Reading an Antibody Interface on a Bacterial Phage-Related Protein, Mutant by Mutant

Some protein surfaces offer a binder one clear handle, such as a greasy pocket or a patch of a single charge. This one offers a mixture. Its strands and helices present tryptophan, leucine, phenylalanine and tyrosine, which favor snug nonpolar or aromatic contact. Among them stand arginines, a lysine, a histidine and aspartates, which need polar or oppositely charged partners. A binder has to satisfy both kinds of neighbor at once, often with residues only a few positions apart.

The target is a phage-related protein from bacteria, and the sequence shown may be one domain of it. The binder is an antibody Fv, with a heavy chain (HC) and a light chain (LC). Every structure and every outcome below was computed by a prediction model, and none has been tested in the lab.

Target sequence: MDAVPLNPERLRKLVWLVDSLDRLTGLPPAVRHKLGFALYQAQIGQKHESAKMLHGFAETVWQVRADDPGGTYRAVYVAQLGEAVYVLHVFQKKATSGIATPQRELDLIRQRLQLARKLAGN

Starting binder, HC then LC: VH: QVQLQQSDAELVKPGASVKISCKASGYIFTDYNMHWVKQKPEQGLEWIGYIRPSEDTTKYNEKFKGKATLTADKSSSTAYMQLNSLTSEDSAVYFCKMGAIYYWGQGTTLTVSS VL: DIVMTQSQKFMSTSLGNRVSVTCKASQNIINLVAWFQQKPGQSPKTLIYSAITRFSGVPDRFTGSGSGTDFTLTINNVQSEDLAEYFCQQNYQLPLTFGGGTKLEIK

Backbone model:
């Protein structure tokens, strides 16, 4: 574990929208750790090496992948909206779905991005 | 405003069952898991489990499997916890809680007395 | 199960002072800790989650810090309404677990 000591005055807040924290907590240990650490890196202004931009949004929306024998898990967040990192969604993408994010998950991400904008004062 | 209104205090005899309700308002019920927590005076807090109403799925603390059964009624935005085979060790205050960290119900005191 | 330890069961302070409540996890939980306040006869209320993120409506005199295994809730400019018990909780893995609590009294 490569945790960096926190400085509260330099660390962005991490806001978990809807059930995203509950979903993270239910993931397999290694997946949970990787996704949780990637979100911590976003809080200190960094981007985890596996974070990739999720296309189709006006804002820069990031996703981080973590793989497990049962499938791929993703955390989706936005970090350039006010002074917080907003975790929009955490979900499993089943192995049979291919690489693309299913439309149902994209729709949830869009809805929660609107919520994040409202919370950030936009 | 989010509100979690729990059912009234219960006084029951050992061996009985009880069903505690938690009616949610002020948010979309299916957007969050409903958690349940036990608090005994001076003994702290124990997580019982949650139900995810959108998928009708549950997770339990192993200590409470067989003791607690969690259900939800989406049409009334109400979560339920049934406790079975009650003993004096089940006497406690029970809370429902919206998600892992957000809002708590007012608590329901359960007294199991012979 | 992850054990959350609050080594100080009781703390005393005076109005306007700064007090720090500590919580130690039995394993690395990154920053997935929450802090709750429980006043006598009331249900808990959320203060901080994700180690540092203040919940809606919580005064900015409450701050959180720490990562890994060691976490701190700091109350600046302590007010009379801060008389309560404070609990940490990890939300890193199931089952969720709580610290034993720290009761704050004001002299």
């Amino acid at each position: 574990m490569d945790a960096v000591p926190l400085n509260p005055e330099r660390l962005r807040k991490l806001v978990w929208l809807v059930d995203s924290l509950d979903r993270l907590t239910g993931l397999p240990p290694a997946v949970r750790h990787k996704l949780g650490f990637a979100l911590y890196q976003a809080q200190i202004g960094q981007k985890h090496e596996s974070a990739k931009m999720l296309h189709g949004f006006a804002e820069t929306v990031w996703q981080v992948r973590a793989d497990d024998p049962g499938g791929t898990y993703r955390a989706v967040y936005v970090a350039q909206l006010g002074e917080a990192v907003y975790v929009l969604h955490v979900f499993q993408k089943k192995a049979t779905s291919g690489i693309a994010t299913p439309q149902r998950e994209l729709d949830l991400i869009r809805q929660r991005l609107q919520l994040a904008r409202k919370l950030a004062g936009n | 405003q989010v509100q979690l209104q729990q059912s009234d205090a219960e006084l029951v005899k050992p061996g009985a069952s009880v069903k505690i309700s938690c009616k949610a308002s002020g948010y979309i019920f299916t957007d969050y898991n409903m958690h349940w927590v036990k608090q005994k005076p001076e003994q702290g807090l124990e997580w019982i489990g949650y139900i995810r109403p959108s998928e009708d799925t549950t997770k339990y603390n192993e200590k409470f499997k067989g003791k607690a059964t969690l259900t939800a009624d989406k049409s009334s935005s109400t979560a339920y916890m049934q406790l079975n085979s009650l003993t004096s060790e089940d006497s406690a205050v029970y809370f429902c809680k919206m998600g892992a960290i957000y809002y708590w119900g007012q608590g329901t005191t359960l007294t199991v007395s012979s | 199960d992850i054990v959350m330890t609050q080594s100080q069961k009781f703390m005393s302070t005076s109005l306007g002072n700064r007090v720090s409540v500590t919580c130690k996890a039995s394993q690395n939980i990154i920053n997935l800790v929450a802090w709750f306040q429980q006043k006598p006869g009331q249900s808990p209320k959320t203060l901080i989650y994700s180690a540092i993120t203040r919940f809606s409506g919580v005064p900015d005199r409450f701050t959180g810090s720490g990562s890994g295994t060691d976490f701190t809730l700091t109350i600046n400019n302590v007010q009379s309404e801060d008389l309560a018990e404070y609990f940490c909780q990890q939300n890193y893995q199931l089952p969720l677990t709580f610290g034993g609590g720290t009761k704050l009294e004001i002299k």

Residues are numbered sequentially along each chain, not by an antibody scheme. In the starting model, the HC covered the target's Val18 and the start of the helix at Leu21, Asp22 and Arg23, where HC Glu55 formed a salt bridge with Arg23. The LC covered the target's Leu11 to Trp16 stretch and reached across to Thr25, Arg32 and the helix running from His33 to Tyr40. This starting design was the first lead.

1. The first mutant carried LC Y49R, and it was a far poorer predicted binder than the starting design, which remained the current lead. LC Tyr49 is a framework residue next to CDR-L2, and its ring had rested against the target's Trp16. With arginine there, the model did not settle on a trustworthy arrangement, so no new contacts can be read. Losing an aromatic partner for the tryptophan is a likely reason.

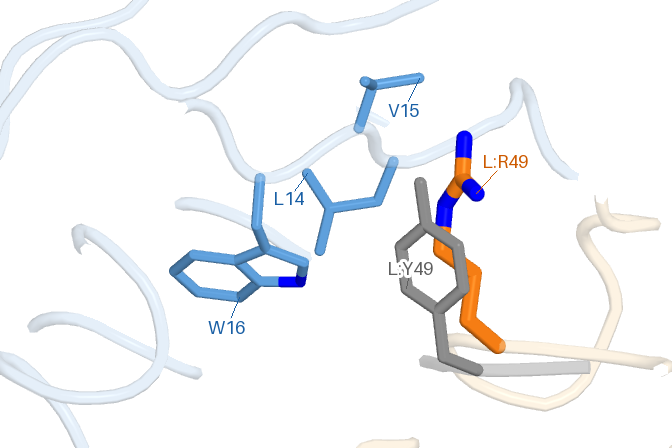
LC Y49R, with the old side chain in gray, the new one in orange and the target's Leu14, Val15 and Trp16 in blue. The close-ups each come from a single predicted structure, whose polar contacts are dashed; the description keeps to bonds found in a majority of the models.

2. Next came HC D31E/N33G, two mutations in CDR-H1. The double mutant was less likely to bind, by the model, and the current lead stayed in place. HC Asp31 had sat against the target's Val18, while HC Asn33 had both touched Asp22 and hydrogen-bonded to it. The mutant's interface was too uncertain to interpret. Glycine has no side chain with which to replace the asparagine's hydrogen bond, which may have contributed, but the pair was tested together and neither mutation can be blamed alone.

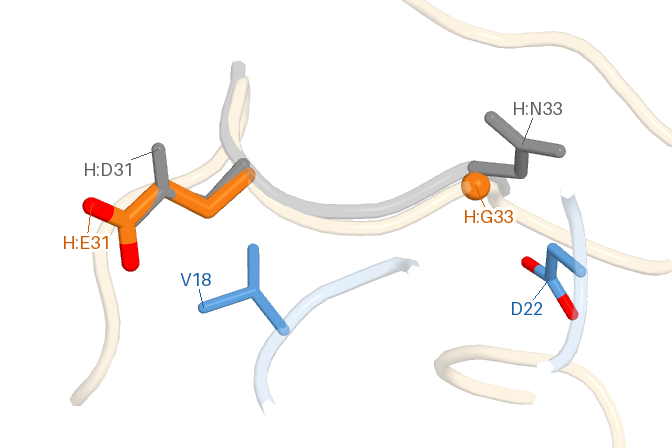
HC D31E/N33G, with the old side chains in gray, the new ones in orange and the target's Val18 and Asp22 in blue.

3. LC N91I, in CDR-L3, gave a predicted loss, so the starting design was still the current lead. LC Asn91 had lain against the target's Leu21, and its backbone had hydrogen-bonded to Thr25. No reliable set of contacts emerged for the isoleucine. A greasy side chain might seem a natural match for Leu21, yet the prediction went the other way, perhaps because isoleucine gives up the polar amide group.

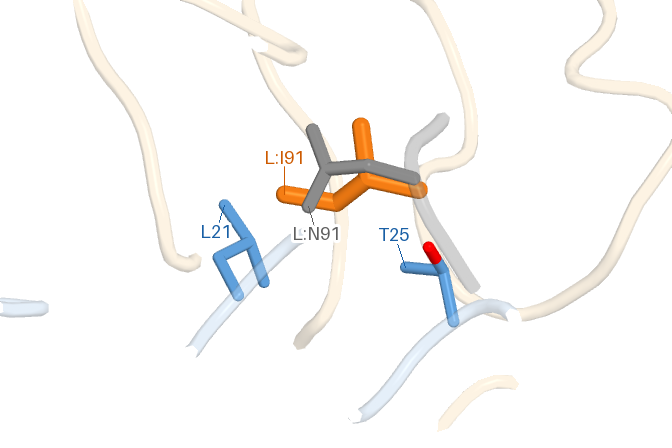
LC N91I, with the old side chain in gray, the new one in orange and the target's Leu21 and Thr25 in blue.

4. The mutation LC S50P, in CDR-L2, produced a much poorer predicted binder and was not kept. LC Ser50 had touched the target's Leu14 and hydrogen-bonded to Trp16, a small residue serving a nonpolar neighbor and a polar group together. The model could not place the proline mutant with confidence. Proline's side chain cannot form a hydrogen bond, so the lost link to Trp16 is a plausible cause.

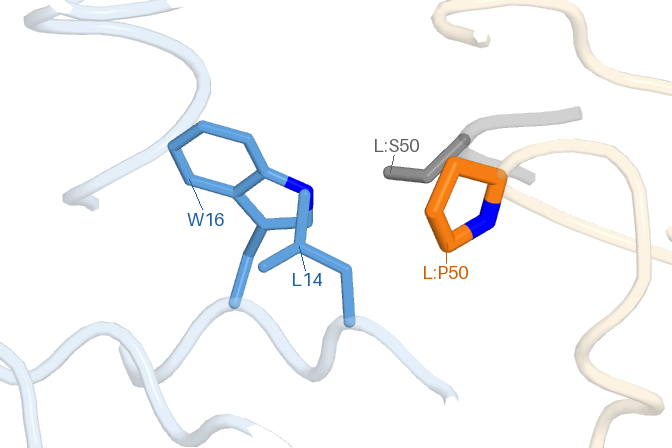
LC S50P, with the old side chain in gray, the new one in orange and the target's Leu14 and Trp16 in blue.

5. HC R52Y, in CDR-H2, made binding far less likely, by the model, and the current lead did not change. This is a surprise on paper, because HC Arg52 had been close to the target's Arg23, and two positive charges repel. The mutant's contacts could not be resolved. One inference is that the positive charge was still worth having, since the acidic Asp19 and Asp22 also belong to this part of the target.

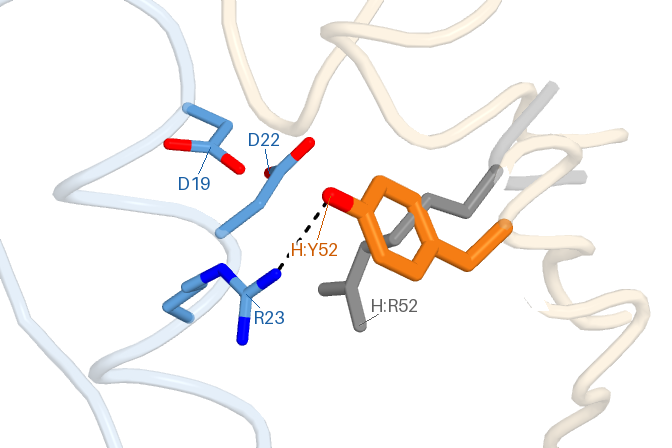
HC R52Y, with the old side chain in gray, the new one in orange and the target's Asp19, Asp22 and Arg23 in blue.

6. HC D31G changed CDR-H1 at a single position, and the result was a large predicted loss that left the lead as it was. HC Asp31 had rested against the target's Val18. Glycine removes the whole side chain, and with it both that contact and a negative charge. The model offered no dependable picture of what replaced them, but the missing side chain is the simplest explanation.

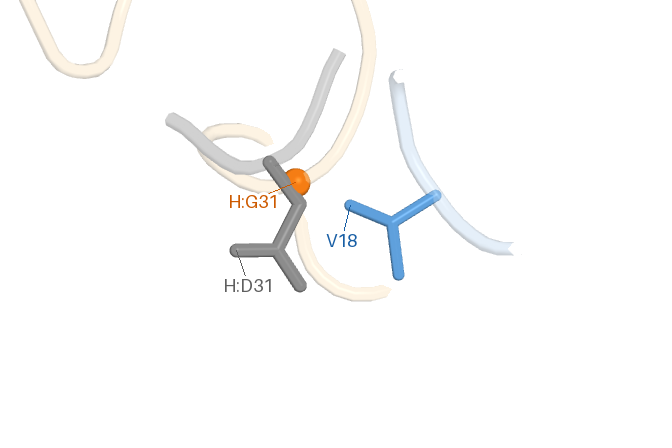
HC D31G, with the old side chain in gray, the new one in orange and the target's Val18 in blue.

7. HC Y32F/R52M paired a CDR-H1 mutation with one in CDR-H2, and the double mutant was a far poorer predicted binder. It was set aside. HC Tyr32 had sat against the target's Val18, and Y32F removes only its hydroxyl group. R52M takes away the positive charge near Arg23. The new interface was again too unsure to read. The lost charge could be the heavier blow, as R52Y had also done badly, but this mutant cannot separate the two effects.

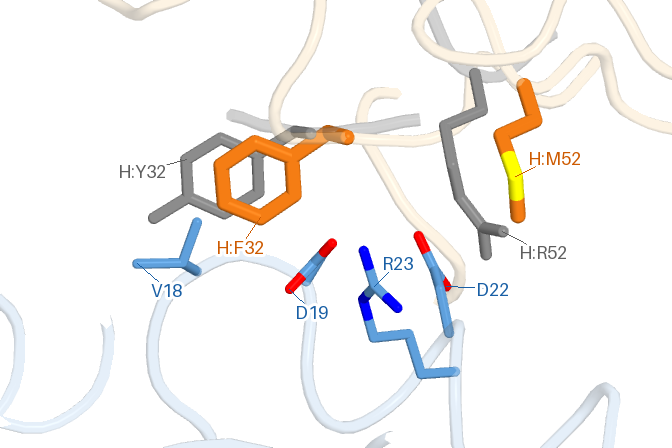
HC Y32F/R52M, with the old side chains in gray, the new ones in orange and the target's Val18, Asp19, Asp22 and Arg23 in blue.

8. LC Y49K returned to the framework tyrosine, and the model predicted a large loss. The current lead therefore kept LC Tyr49 against the target's Trp16. Lysine is long and flexible, with a positive charge and no ring, and the model found no arrangement for it that could be trusted. As with arginine, the missing aromatic ring is a reasonable suspect.

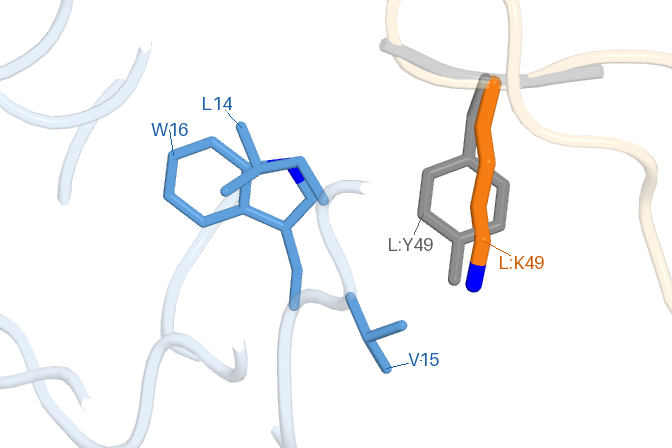
LC Y49K, with the old side chain in gray, the new one in orange and the target's Leu14, Val15 and Trp16 in blue.

9. LC I30Y, in CDR-L1, was predicted to bind about as well as the current lead, and it was not carried forward. LC Ile30 had nestled among the target's His33, Gly36, Phe37 and Tyr40. The tyrosine kept the first three neighbors, lost Tyr40 and gained a hydrogen bond to His33. Elsewhere, LC Ser50 picked up a hydrogen bond to the backbone of Leu14, while the LC Asn91 backbone lost its bond to Thr25. These gains and losses may roughly cancel.

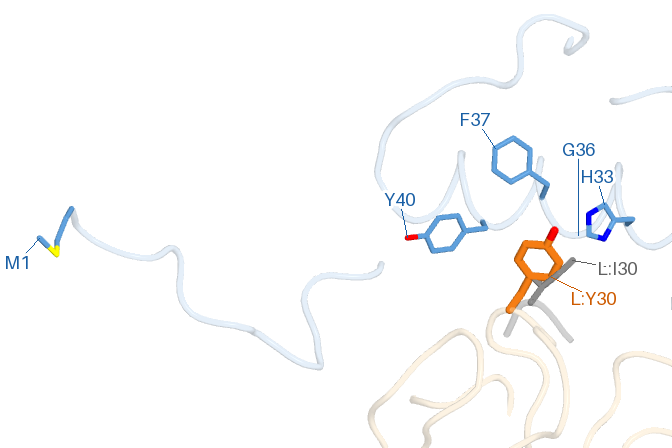
LC I30Y, with the old side chain in gray, the new one in orange and the target's Met1, His33, Gly36, Phe37 and Tyr40 in blue.

10. LC N91Q was a far better predicted binder, and it became the current lead. The glutamine still lay against the target's Leu21, but the backbone hydrogen bond to Thr25 that Asn91 had made was gone. On contacts alone, that looks like a small step back, so they do not explain the gain. Glutamine does keep the amide group while adding a little length, which may suit this spot.

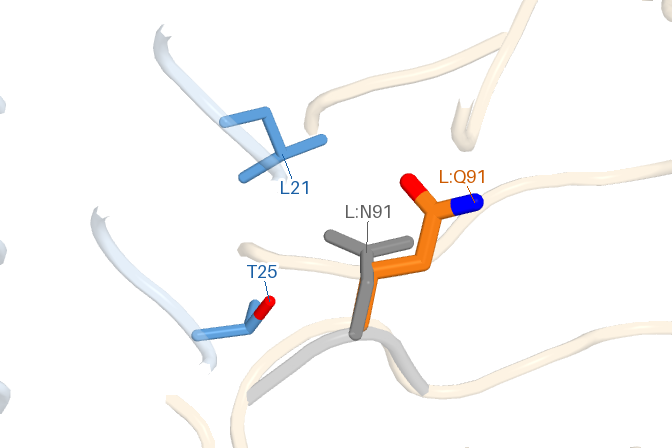
LC N91Q, with the old side chain in gray, the new one in orange and the target's Leu21 and Thr25 in blue.

11. LC Y49L, made on the N91Q lead, brought a large predicted loss and was dropped. This time the contacts could be read. Where LC Tyr49 had rested against the target's Trp16, the leucine only grazed Leu14, and nearby LC Ile52 lost its contact with Lys13. Leucine is nonpolar, so greasiness alone does not seem to be enough here. The inference is that Trp16 is better served by an aromatic ring.

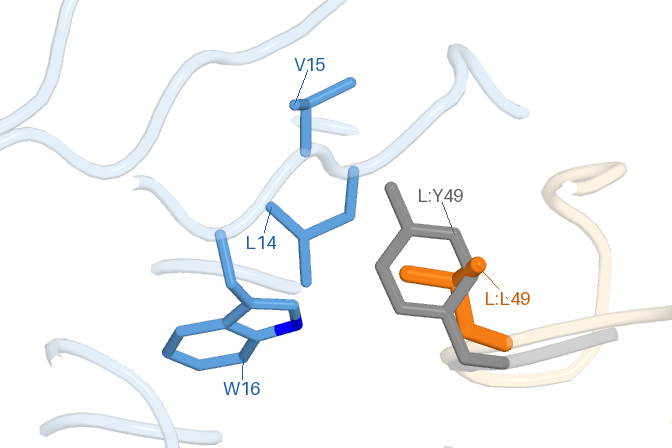
LC Y49L, with the old side chain in gray, the new one in orange and the target's Leu14, Val15 and Trp16 in blue.

12. LC A51M, in CDR-L2, was much more likely to bind, by the model, and replaced the current lead, joining N91Q. LC Ala51 had made no steady contact with the target. Methionine is longer and still nonpolar, yet it reached only a slight touch on the target's Leu11. So faint a contact does not account for so large a predicted gain, and the cause remains open.

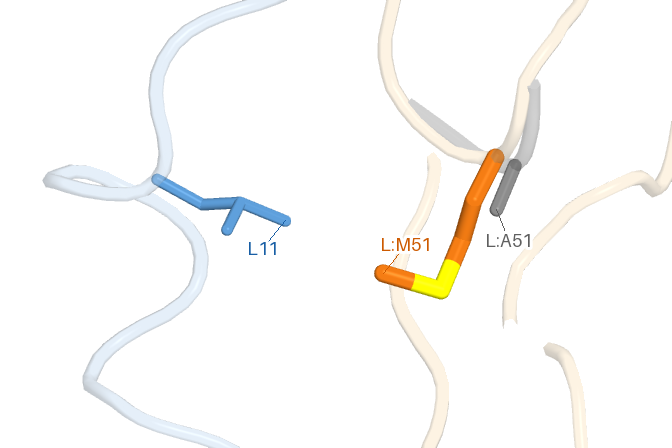
LC A51M, with the old side chain in gray, the new one in orange and the target's Leu11 in blue.

13. LC Q93L, in CDR-L3, was a far poorer predicted binder, so the lead with N91Q and A51M stood. LC Gln93 had both touched the target's Arg32 and hydrogen-bonded to it. Leucine kept the touch but not the hydrogen bond, and a new contact between LC Ile30 and Phe37 did not make up for it. The likely reason is that a charged arginine was left facing a side chain with no polar group.

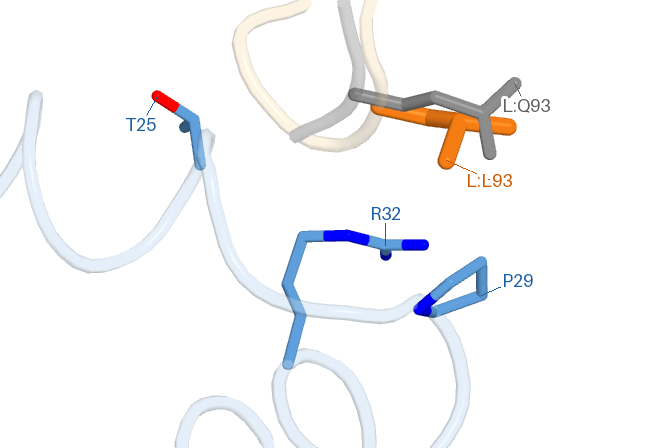
LC Q93L, with the old side chain in gray, the new one in orange and the target's Thr25, Pro29 and Arg32 in blue.

14. HC Y102F/LC I30M combined a mutation in CDR-H3 with one in CDR-L1. The double mutant was a better predicted binder, and both mutations entered the current lead. HC Tyr102 had hydrogen-bonded to the backbone of the target's Trp16, whereas the phenylalanine only brushed Trp16 and Val18. LC Ile30 had been against Gly36 and Tyr40, and the methionine shifted to His33, Gly36 and Phe37. LC Tyr92 also lost a hydrogen bond to His33. Methionine's flexible, nonpolar chain may have helped, but the two mutations were never separated.

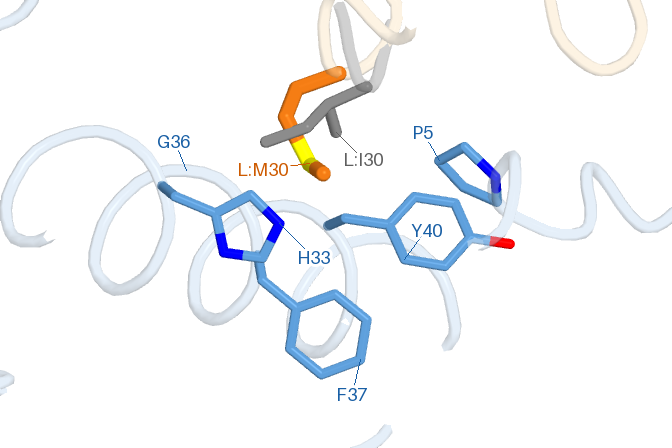
LC I30M, with the old side chain in gray, the new one in orange and the target's Pro5, His33, Gly36, Phe37 and Tyr40 in blue.

15. LC N31Y, also in CDR-L1, gave a predicted loss, and the current lead was retained. LC Asn31 had hydrogen-bonded to the target's Asn7. The tyrosine gave that up, settled against Leu14, Gly36 and Tyr40, and hydrogen-bonded to the backbone of Gly36. That is more contact, not less, so a simple tally does not explain the result. The bulky ring may have disturbed its neighbor, since LC Met30 lost its contact with Phe37.

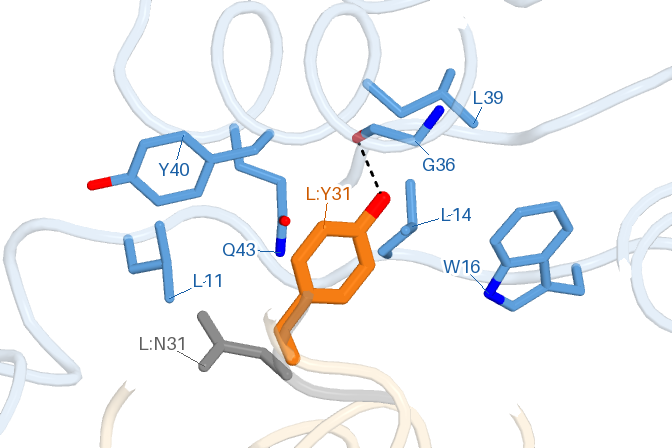
LC N31Y, with the old side chain in gray, the new one in orange and the target's Leu11, Leu14, Trp16, Gly36, Leu39, Tyr40 and Gln43 in blue.

The best design overall was therefore the one carrying HC Y102F and LC I30M, A51M and N91Q. It is a far better predicted binder than the starting design, and the model is confident in its interface.

Final binder, HC then LC: VH: QVQLQQSDAELVKPGASVKISCKASGYIFTDYNMHWVKQKPEQGLEWIGYIRPSEDTTKYNEKFKGKATLTADKSSSTAYMQLNSLTSEDSAVYFCKMGAIFYWGQGTTLTVSS VL: DIVMTQSQKFMSTSLGNRVSVTCKASQNIMNLVAWFQQKPGQSPKTLIYSMITRFSGVPDRFTGSGSGTDFTLTINNVQSEDLAEYFCQQQYQLPLTFGGGTKLEIK

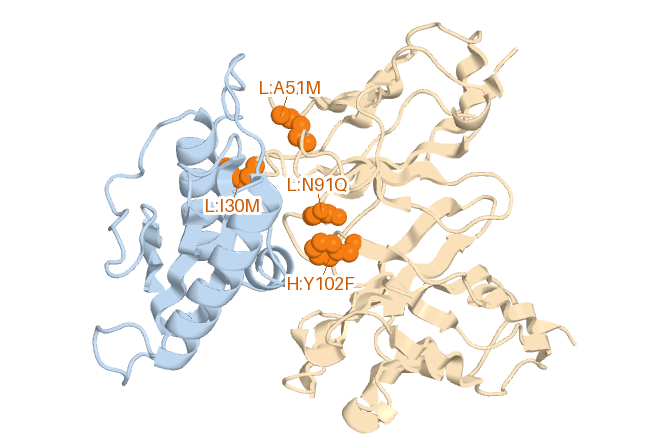
The whole final complex, with the target in pale blue, the binder in pale orange and the side chains that differ from the start shown as orange spheres.

What does this target want from a binder? The predictions speak most clearly about its Trp16, which favors an aromatic partner. Arginine, lysine and leucine each failed badly in place of LC Tyr49, so neither charge nor plain greasiness was an adequate substitute. Beside it, LC Ser50 offers a small hydroxyl group that hydrogen-bonds to the same tryptophan, and proline, the only alternative tested, was much worse.

The charged residues favor polar partners. LC Gln93 suits the target's Arg32, and leucine there was costly. HC Glu55 forms a salt bridge with Arg23 and was never varied. HC Arg52 is best left alone: tyrosine was far worse, and methionine also failed, though alongside another mutation. In the final model this arginine forms a salt bridge with Asp19, despite its closeness to Arg23. HC Asp31 also seems worth keeping, since glycine did badly. Glutamate was tried only together with N33G, so its own effect is unknown.

At LC position 91, against Leu21, the predictions favor an amide side chain, with glutamine well ahead of asparagine and isoleucine behind both. LC position 30, facing His33, Gly36 and Phe37, is more forgiving. Tyrosine matched isoleucine, and methionine appeared in an improved design, though with HC Y102F beside it. At LC position 31, asparagine was favored over the bulkier tyrosine. Methionine at LC position 51 was strongly favored for reasons the contacts do not reveal.

The things to avoid are stripping the ring from LC position 49, removing polar groups that face charged residues, and assuming that more contacts mean tighter binding. LC N31Y added contacts and was predicted to be worse, while LC N91Q lost one and was predicted to be far better.